Interviewer: The target is a bacterial N-acetylglutamate synthase, possibly just one domain of it: MTFALSYDGRRFCGVSNSETGEVSDQTVFHYFQDGDILRADYAGGDVLRGTMIGLVLPDGGLEFHYQHLNRAREVRIGRCVSRPEILPDGRIRLHESWQWLDGDRQTGTSVVEELPGS

The starting binder is a nanobody, numbered sequentially along its chain: QVQLQESGGGLVQAGGSLRLSCAASGSSFSLSAMGWYRQAPGKEREFVAGITTLGLTAYADSVKGRFTISRDNDTVYLQMNSLKPEDTAVYYCAAGEYDRRTGGYTVTYWGQGTQVTVSS

Structure prediction before any mutation:
């Protein structure tokens, strides 16, 4: 017997980000899950098009790599670890610790939050 | 290795409430998720509610809004409100380990069960 907690089909948007991050409150994410494999597409604000691939962890957290084209048409690449928080209404808020894997490899934090009706 | 002990079952009239508890004990165990299943007479055991170590929850559609699962360390609770005769079953505590193939939690430990009877 099994039971599942799934990110599949959920939508998130940016809430806050470190100054060196490019995701904002205009950036929308579409999450998909197949087994423990997490994928997502995102766009909006400074992001023209982005993708993520990674894993859903046993405790319900996430770890993944991401890449996107920004408004300057530069490819940016990074990695991220997300920790979920369940909001009173049942939506998920993700607390993210990220690092750029290009350039000077700066780190930062962000918060994304599930959109109503996901 | 892991023992699960349920308590809190009993007889209650429709519309009433019960709170089930499940204490996990045992040496050298790791519990990624814990939850509750139930089995009514003549039916298959079915999922009721589950919770992960980070507090992510899932509920069967038949209990959403009426049942609330919670966790305090190695003890899991099921608050059952607005009980109906259809909720009559043996309730089993379950502990599961993550299955990377499915993205779900395979039950590896079961409690002995506690009877819940809801009279009309």
């Amino acid at each position: 017997m099994t039971f599942a907690l799934s990110y599949d089909g959920r939508r998130f948007c940016g809430v806050s980000n470190s100054e060196t991050g490019e995701v904002s409150d205009q950036t929308v994410f579409h999450y998909f899950q197949d087994g423990d494999i997490l994928r997502a597409d995102y766009a909006g604000g400074d992001v023209l098009r982005g993708t993520m691939i990674g894993l859903v962890l046993p405790d319900g957290g996430l770890e993944f790599h991401y890449q996107h084209l920004n408004r300057a048409r530069e490819v940016r690449i990074g990695r991220c670890v997300s920790r979920p928080e369940i909001l009173p209404d049942g939506r998920i808020r993700l607390h993210e610790s990220w690092q750029w894997l290009d350039g000077d490899r700066q780190t930062g934090t962000s918060v994304v939050e599930e959109l109503p009706g996901s | 290795q892991v023992q699960l002990q349920e308590s809190g079952g009993g007889l209650v009239q429709a519309g009433g409430s019960l709170r089930l508890s499940c204490a996990a004990s045992g040496s050298s165990f790791s519990l990624s998720a814990m939850g509750w299943y139930r089995q009514a007479p003549g039916k298959e055991r079915e999922f009721v509610a589950g919770i992960t170590t980070l507090g992510l929850t899932a509920y069967a559609d038949s209990v959403k809004g009426r049942f609330t699962i919670s966790r305090d360390n190695d003890t899991v609770y099921l608050q059952m409100n607005s009980l109906k005769p259809e909720d009559t079953a043996v309730y089993y505590c379950a502990a599961g380990e993550y299955d990377r193939r499915t993205g779900g939690y395979t039950v590896t430990y079961w409690g002995q069960g506690t009877q819940v009877t809801v009279s009309s």

How does it sit?

Designer: The target's N-terminal stretch lies along the binder's CDR3, with backbone hydrogen bonds from target Met1 to binder Val107 and target Phe3 to binder Tyr105. Framework residues pack around those two target side chains. CDR2 meets the target's Leu5 and Asp59, while CDR3 also reaches its Asp36 and Pro58. All structures and binding effects here are computed, not measured, and could be mistaken.

Interviewer: Are the binder substitutions Gly55→Val and Arg101→His expected to enhance or reduce affinity?

Designer: To reduce it greatly, leaving no reliable pose. CDR2's Gly55 only grazes target Ile86, and CDR3's Arg101 only grazes target Gly35, so contacts explain little. Valine might strain a turn that needs glycine, but either change could be responsible.

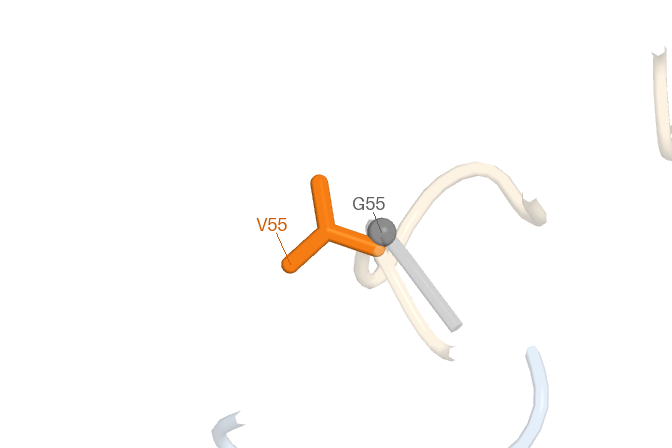
Gly55→Val, with no target residue near enough to draw; close-ups show old side chains gray, new ones orange and target residues blue. In every panel, a dashed line is a polar contact in that particular model; the description keeps to bonds found in a majority of the models.

Interviewer: Characterise the effect of Thr53→Asn with Tyr98→Met.

Designer: Strongly unfavourable, with no dependable pose predicted. Thr53 in CDR2 merely brushes target Asp59, but Tyr98 in CDR3 packs against the target's Asp36, Leu57 and Pro58 and hydrogen-bonds to its Val56 backbone. Losing that ring is the likelier cause, though it isn't isolated.

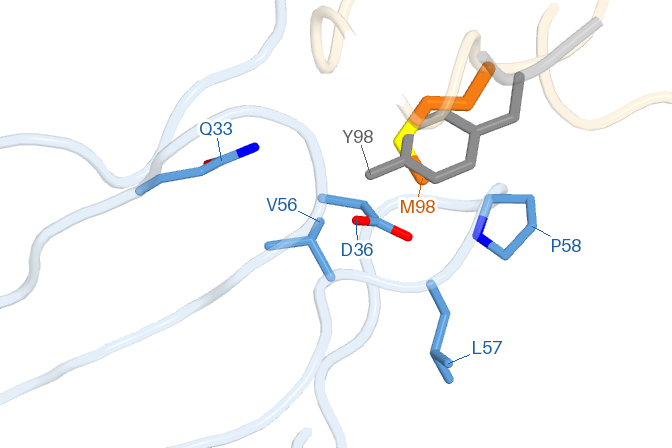
Tyr98→Met beside target Asp36, Val56, Leu57 and Pro58.

Interviewer: Following Gly96→Ala, how does the binder compare with the current lead?

Designer: It is predicted to bind better and becomes the lead. This CDR3 glycine has no steady contact, whereas alanine's methyl packs against target Phe3, plausibly filling a small hydrophobic gap. Binder Thr106 also trades packing on target Thr2 for a hydrogen bond.

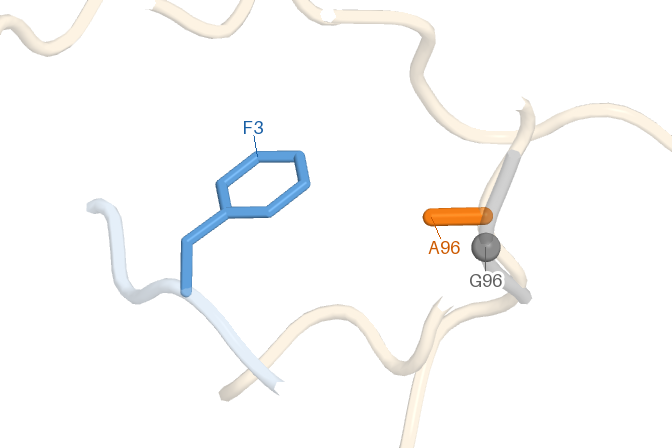
Gly96→Ala beside target Phe3.

Interviewer: Which way does Thr102→Pro shift affinity?

Designer: Sharply downward in the prediction, with no convincing pose. Thr102 hardly reaches target Gly35, so I suspect that proline's constrained backbone distorts CDR3.

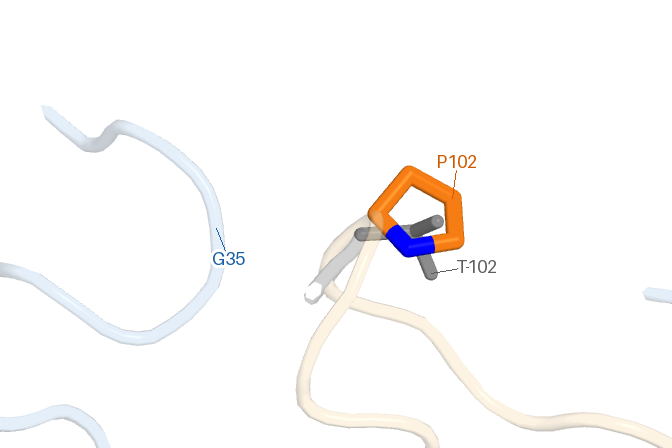
Thr102→Pro near target Gly35.

Interviewer: Should Tyr98→Trp enhance or reduce affinity?

Designer: A large reduction is expected. Tryptophan keeps the same packing partners but loses the hydrogen bond to the target's Val56 backbone. Elsewhere, binder Leu54 loses its backbone bond with target Asp59, Leu56 leaves target Tyr7, and Ala96 leaves target Phe3. The larger ring may push the binder out of position.

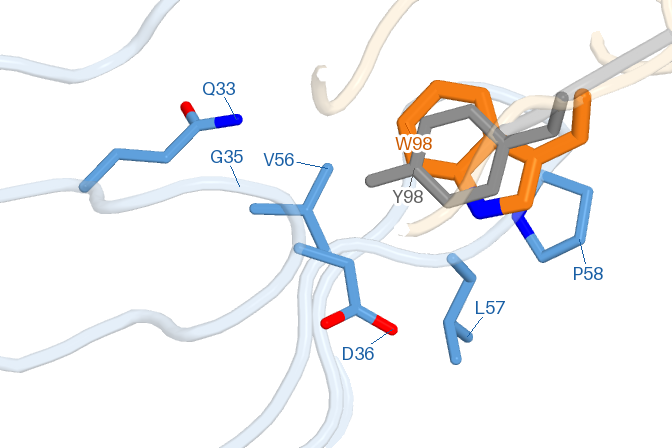
Tyr98→Trp among target Asp36, Val56, Leu57 and Pro58.

Interviewer: What is the effect of Gly50→Ser?

Designer: Very unfavourable, and the predicted pose becomes uncertain. Gly50 in CDR2 lies just at the edge of target Phe3. There may be no room for a side chain there, especially a polar one.

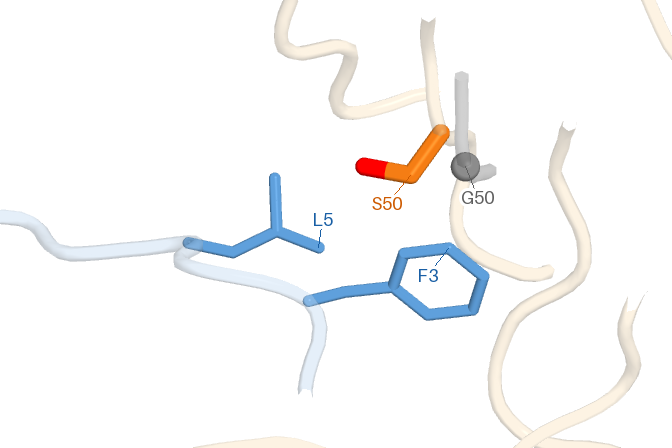
Gly50→Ser near target Phe3 and Leu5.

Interviewer: With Tyr98→Phe and Gly104→Glu, how does it compare with the current lead?

Designer: Predicted binding is comparable, so the lead stays. Phenylalanine keeps target Asp36 and Pro58 but loses Val56 and Leu57, including the hydrogen bond. Where CDR3's Gly104 only skimmed the target, glutamate packs against its Thr2 and hydrogen-bonds to it. A loss and a gain may cancel, or both may matter little.

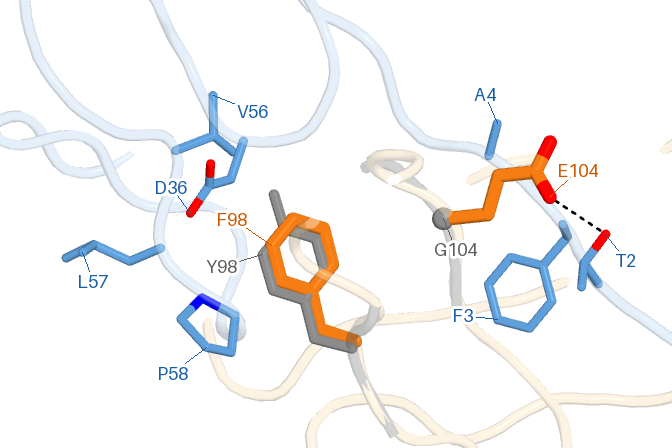
Tyr98→Phe and Gly104→Glu with target Thr2, Phe3, Ala4, Asp36 and Pro58.

Interviewer: Predict the direction for Leu54→Tyr.

Designer: Affinity likely drops steeply. Tyrosine retains this CDR2 leucine's backbone bond with target Asp59 and its packing on Asp59, Arg83 and Pro84, even adding Gly61. Binder Thr52 stops packing on target Asp59, but the contacts hardly account for so large a drop.

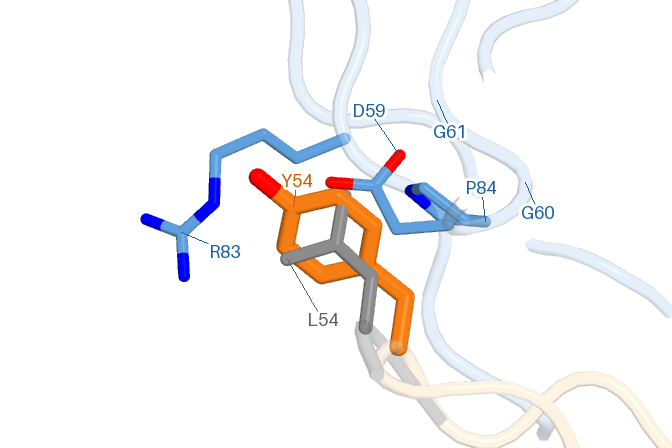
Leu54→Tyr among target Asp59, Gly61, Arg83 and Pro84.

Interviewer: Are Ser32→Lys and Thr106→Ala expected to be enhancing or reducing?

Designer: Strongly reducing, by prediction. In CDR1, lysine packs on target Pro58 just as serine does. In CDR3, alanine cannot make threonine's hydrogen bond to target Thr2, and neighbouring Val107 stops packing on target Met1. That suggests a looser hold on the N-terminus, though lysine may contribute.

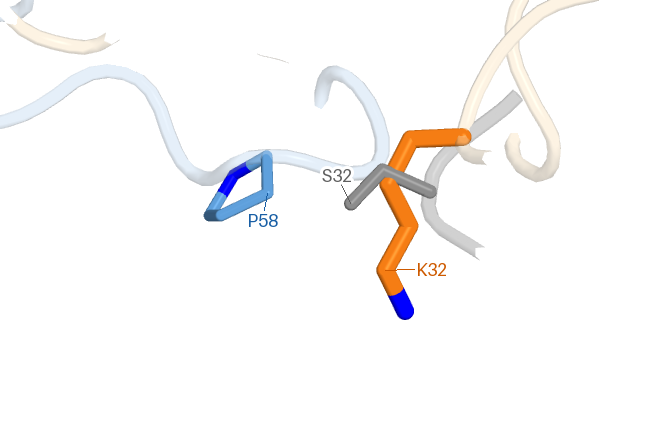
Ser32→Lys beside target Pro58.

Interviewer: Characterise Ala58→Leu together with Gly104→Glu.

Designer: Favourable: predicted binding improves, and both are carried forward. Leucine in CDR2 keeps alanine's contact with target Leu5 and adds Ala4, a good match for these nonpolar residues. Glutamate packs on target Thr2 and Ala4, which glycine scarcely touches, while binder Thr106 returns from hydrogen bonding to packing. Neither substitution appears alone, so the credit belongs to the pair.

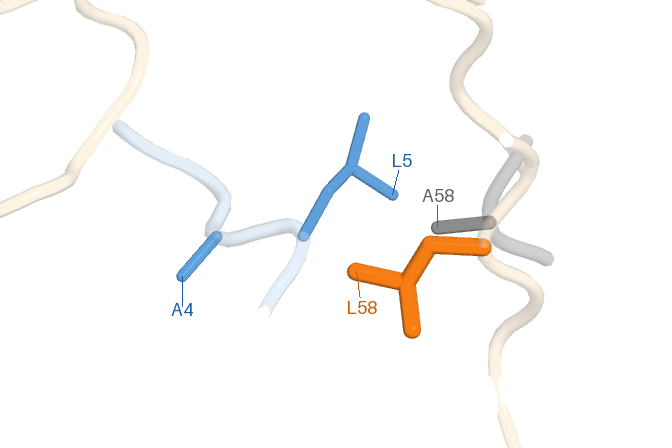
Ala58→Leu beside target Ala4 and Leu5.

Interviewer: After Ser32→Arg and Thr102→Val, how does it stand against the current lead?

Designer: It is predicted to bind far worse. Arginine still packs on target Pro58, valine stays marginal to target Gly35, and binder Glu104 gains a hydrogen bond to target Thr2. The contacts don't explain it. Both rounds with a long, positive residue at binder position 32 fare badly, but each includes another change.

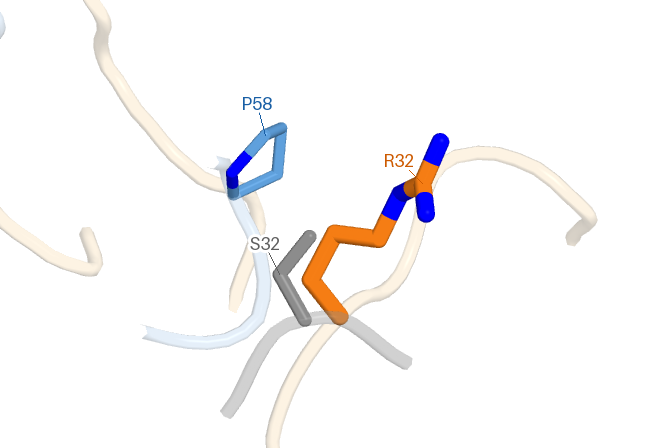
Ser32→Arg beside target Pro58.

Interviewer: Which way does Val107→Ala move affinity?

Designer: Likely downward. The backbone bond with target Met1 survives, but the packing against it goes, and framework Tyr37 loses target Phe3. Alanine seems too small to support this hydrophobic cluster.

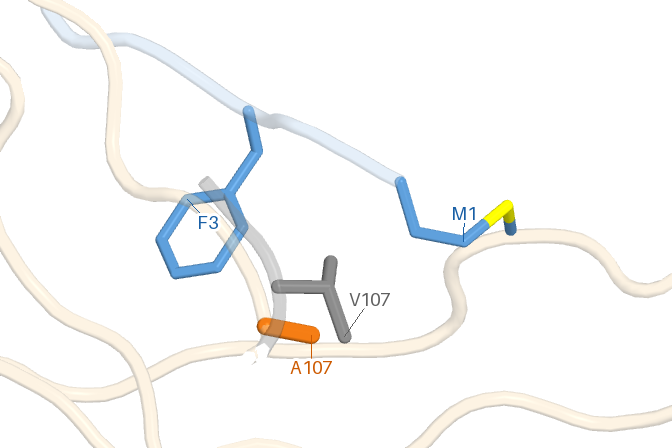
Val107→Ala near target Met1 and Phe3.

Interviewer: Would Arg100→Glu enhance or reduce affinity?

Designer: It is expected to reduce it greatly. This CDR3 arginine makes a salt bridge and a backbone bond with target Asp36 and packs on Pro58. Glutamate loses all three and puts its negative charge beside the aspartate, so repulsion probably replaces attraction.

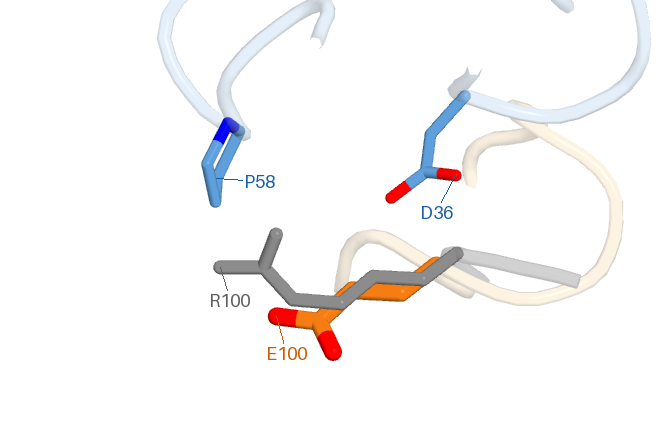
Arg100→Glu with target Asp36 and Pro58.

Interviewer: How would you describe the effect of Thr52→Gln?

Designer: Predicted binding suffers badly. Both residues pack on target Asp59, but only threonine hydrogen-bonds to its backbone. Glutamine's polar end probably extends too far from CDR2 to make that bond.

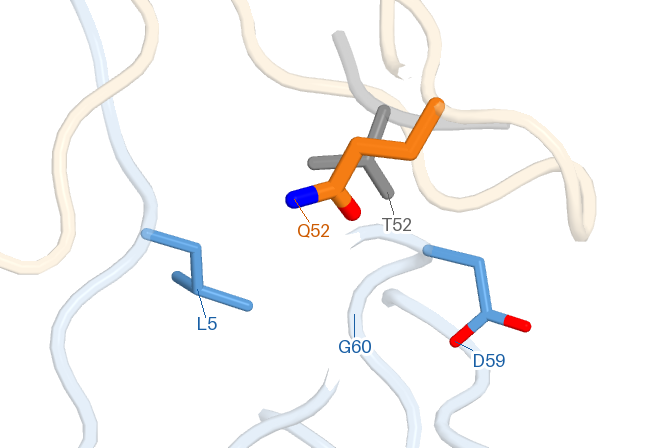
Thr52→Gln near target Leu5, Asp59 and Gly60.

Interviewer: Following Leu56→Val, how does the binder compare with the current lead?

Designer: It is expected to bind better and takes over as lead. The shorter CDR2 side chain gives up target Leu5, keeps Ile86 and gains Gly60 and Pro84. A compact hydrophobic group may let the loop settle closer to that patch.

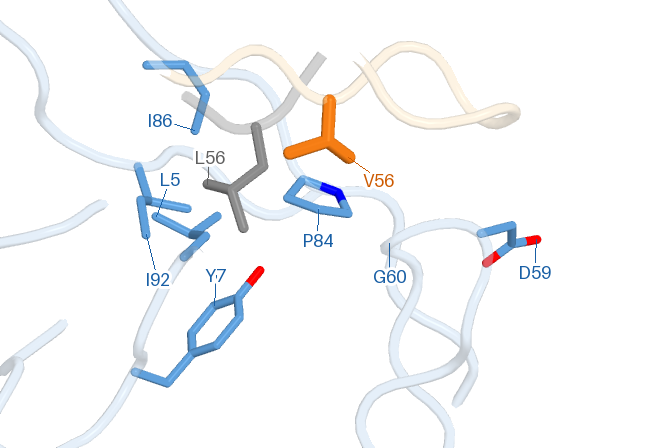
Leu56→Val among target Leu5, Gly60, Pro84 and Ile86.

Interviewer: With valine now at binder position 56, which direction does Leu54→Tyr take affinity?

Designer: Likely down again, though less steeply. Tyrosine still packs on target Asp59 but loses the backbone bond and the Arg83 contact. Binder Ser32, Val56 and Tyr98 each shed a contact too. Both attempts suggest that the ring fits less well than leucine.

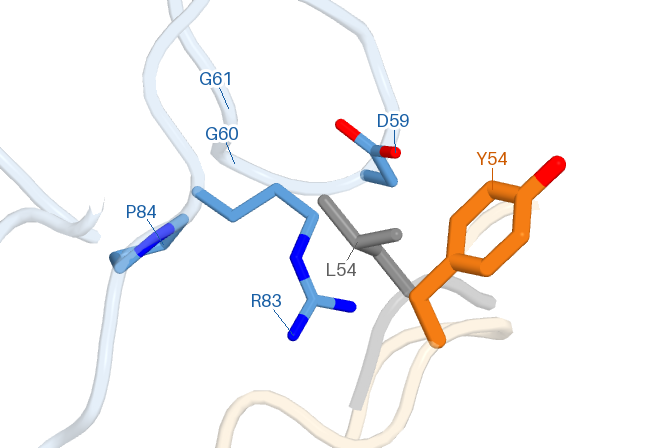
Leu54→Tyr near target Asp59, Gly60, Arg83 and Pro84.

Interviewer: Are Arg101→Lys and Tyr105→Pro expected to enhance or reduce affinity?

Designer: A severe reduction is predicted, without a trustworthy pose. Arg101 is peripheral, but Tyr105 packs against target Phe3 and Pro58 and hydrogen-bonds to both backbones. Proline lacks the aromatic ring, the hydroxyl and the backbone NH, making it the stronger suspect, although the pair isn't separated.

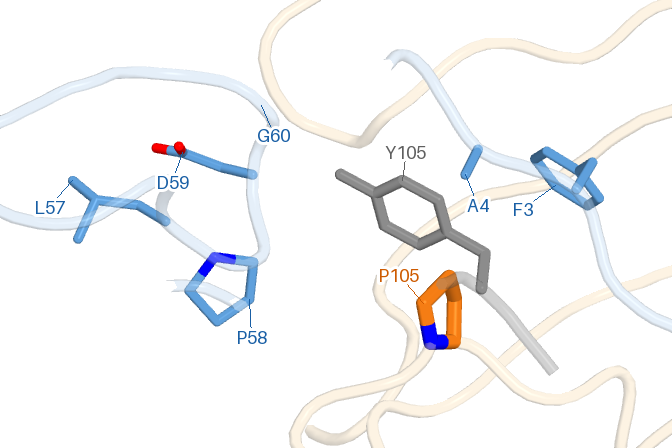
Tyr105→Pro, laid onto the earlier design's pose, with target Phe3, Pro58 and Asp59.

Interviewer: Characterise Thr57→Pro with Leu58→Asp.

Designer: Highly unfavourable in the prediction, with no settled pose. Binder Leu58 packs on target Phe3 and Leu5, a poor environment for aspartate's charge. Thr57 barely reaches target Ile86, but proline could distort CDR2. Either might be enough.

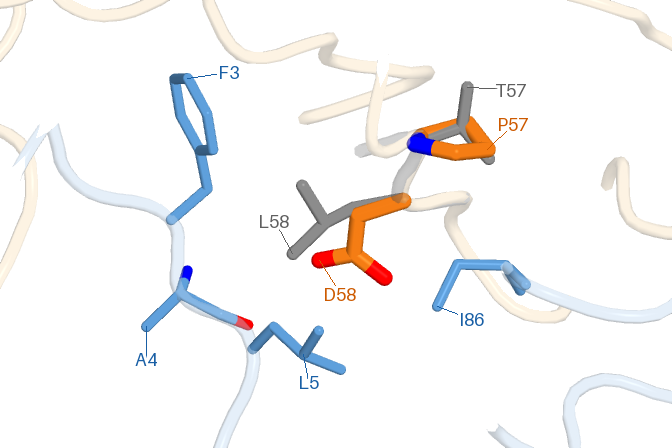
Leu58→Asp and Thr57→Pro, laid onto the earlier design's pose, with target Phe3, Leu5 and Ile86.

Interviewer: Which design comes out best overall?

Designer: The one carrying Leu56→Val, Ala58→Leu, Gly96→Ala and Gly104→Glu. It is predicted to bind far better than the start, with a confidently modelled interface: QVQLQESGGGLVQAGGSLRLSCAASGSSFSLSAMGWYRQAPGKEREFVAGITTLGVTLYADSVKGRFTISRDNDTVYLQMNSLKPEDTAVYYCAAAEYDRRTGEYTVTYWGQGTQVTVSS

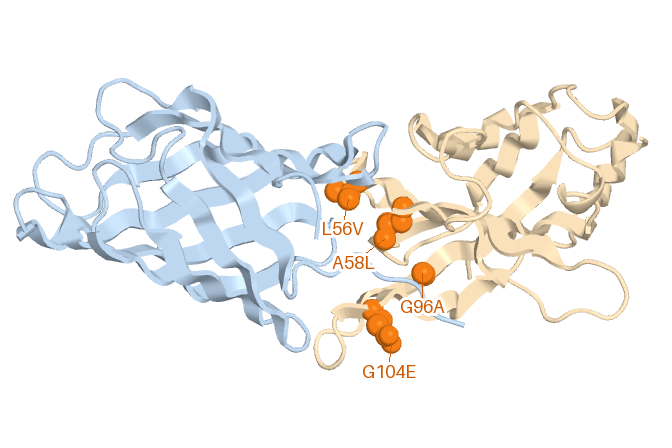
The final complex, with the target pale blue, the binder pale orange and side chains that differ from the start as orange spheres.

Interviewer: So what does this target want from a binder?

Designer: The predictions favour close hydrophobic packing around its N-terminus. Binder Tyr37, Arg45, Val107 and Trp110 surround target Met1, while Ala33, Tyr37, Phe47, Leu58, Ala96 and Tyr105 surround target Phe3. The backbones at binder positions 105 and 107 hydrogen-bond to that stretch, with Glu104 and Thr106 packing alongside.

Elsewhere they favour a positive residue at binder position 100, facing target Asp36, and a tyrosine-sized ring at 98, against target Pro58. In CDR2 they prefer a short hydrogen-bond donor at 52, leucine over tyrosine at 54, and compact valine at 56.

They disfavour added bulk at binder positions 50, 52, 54 and 98, trimming Val107, negative charge at 100, and proline at 102. With less certainty, because those substitutions come in pairs, they also argue against proline at 57 or 105, aspartate at 58, long positive residues at 32, and replacing Gly55.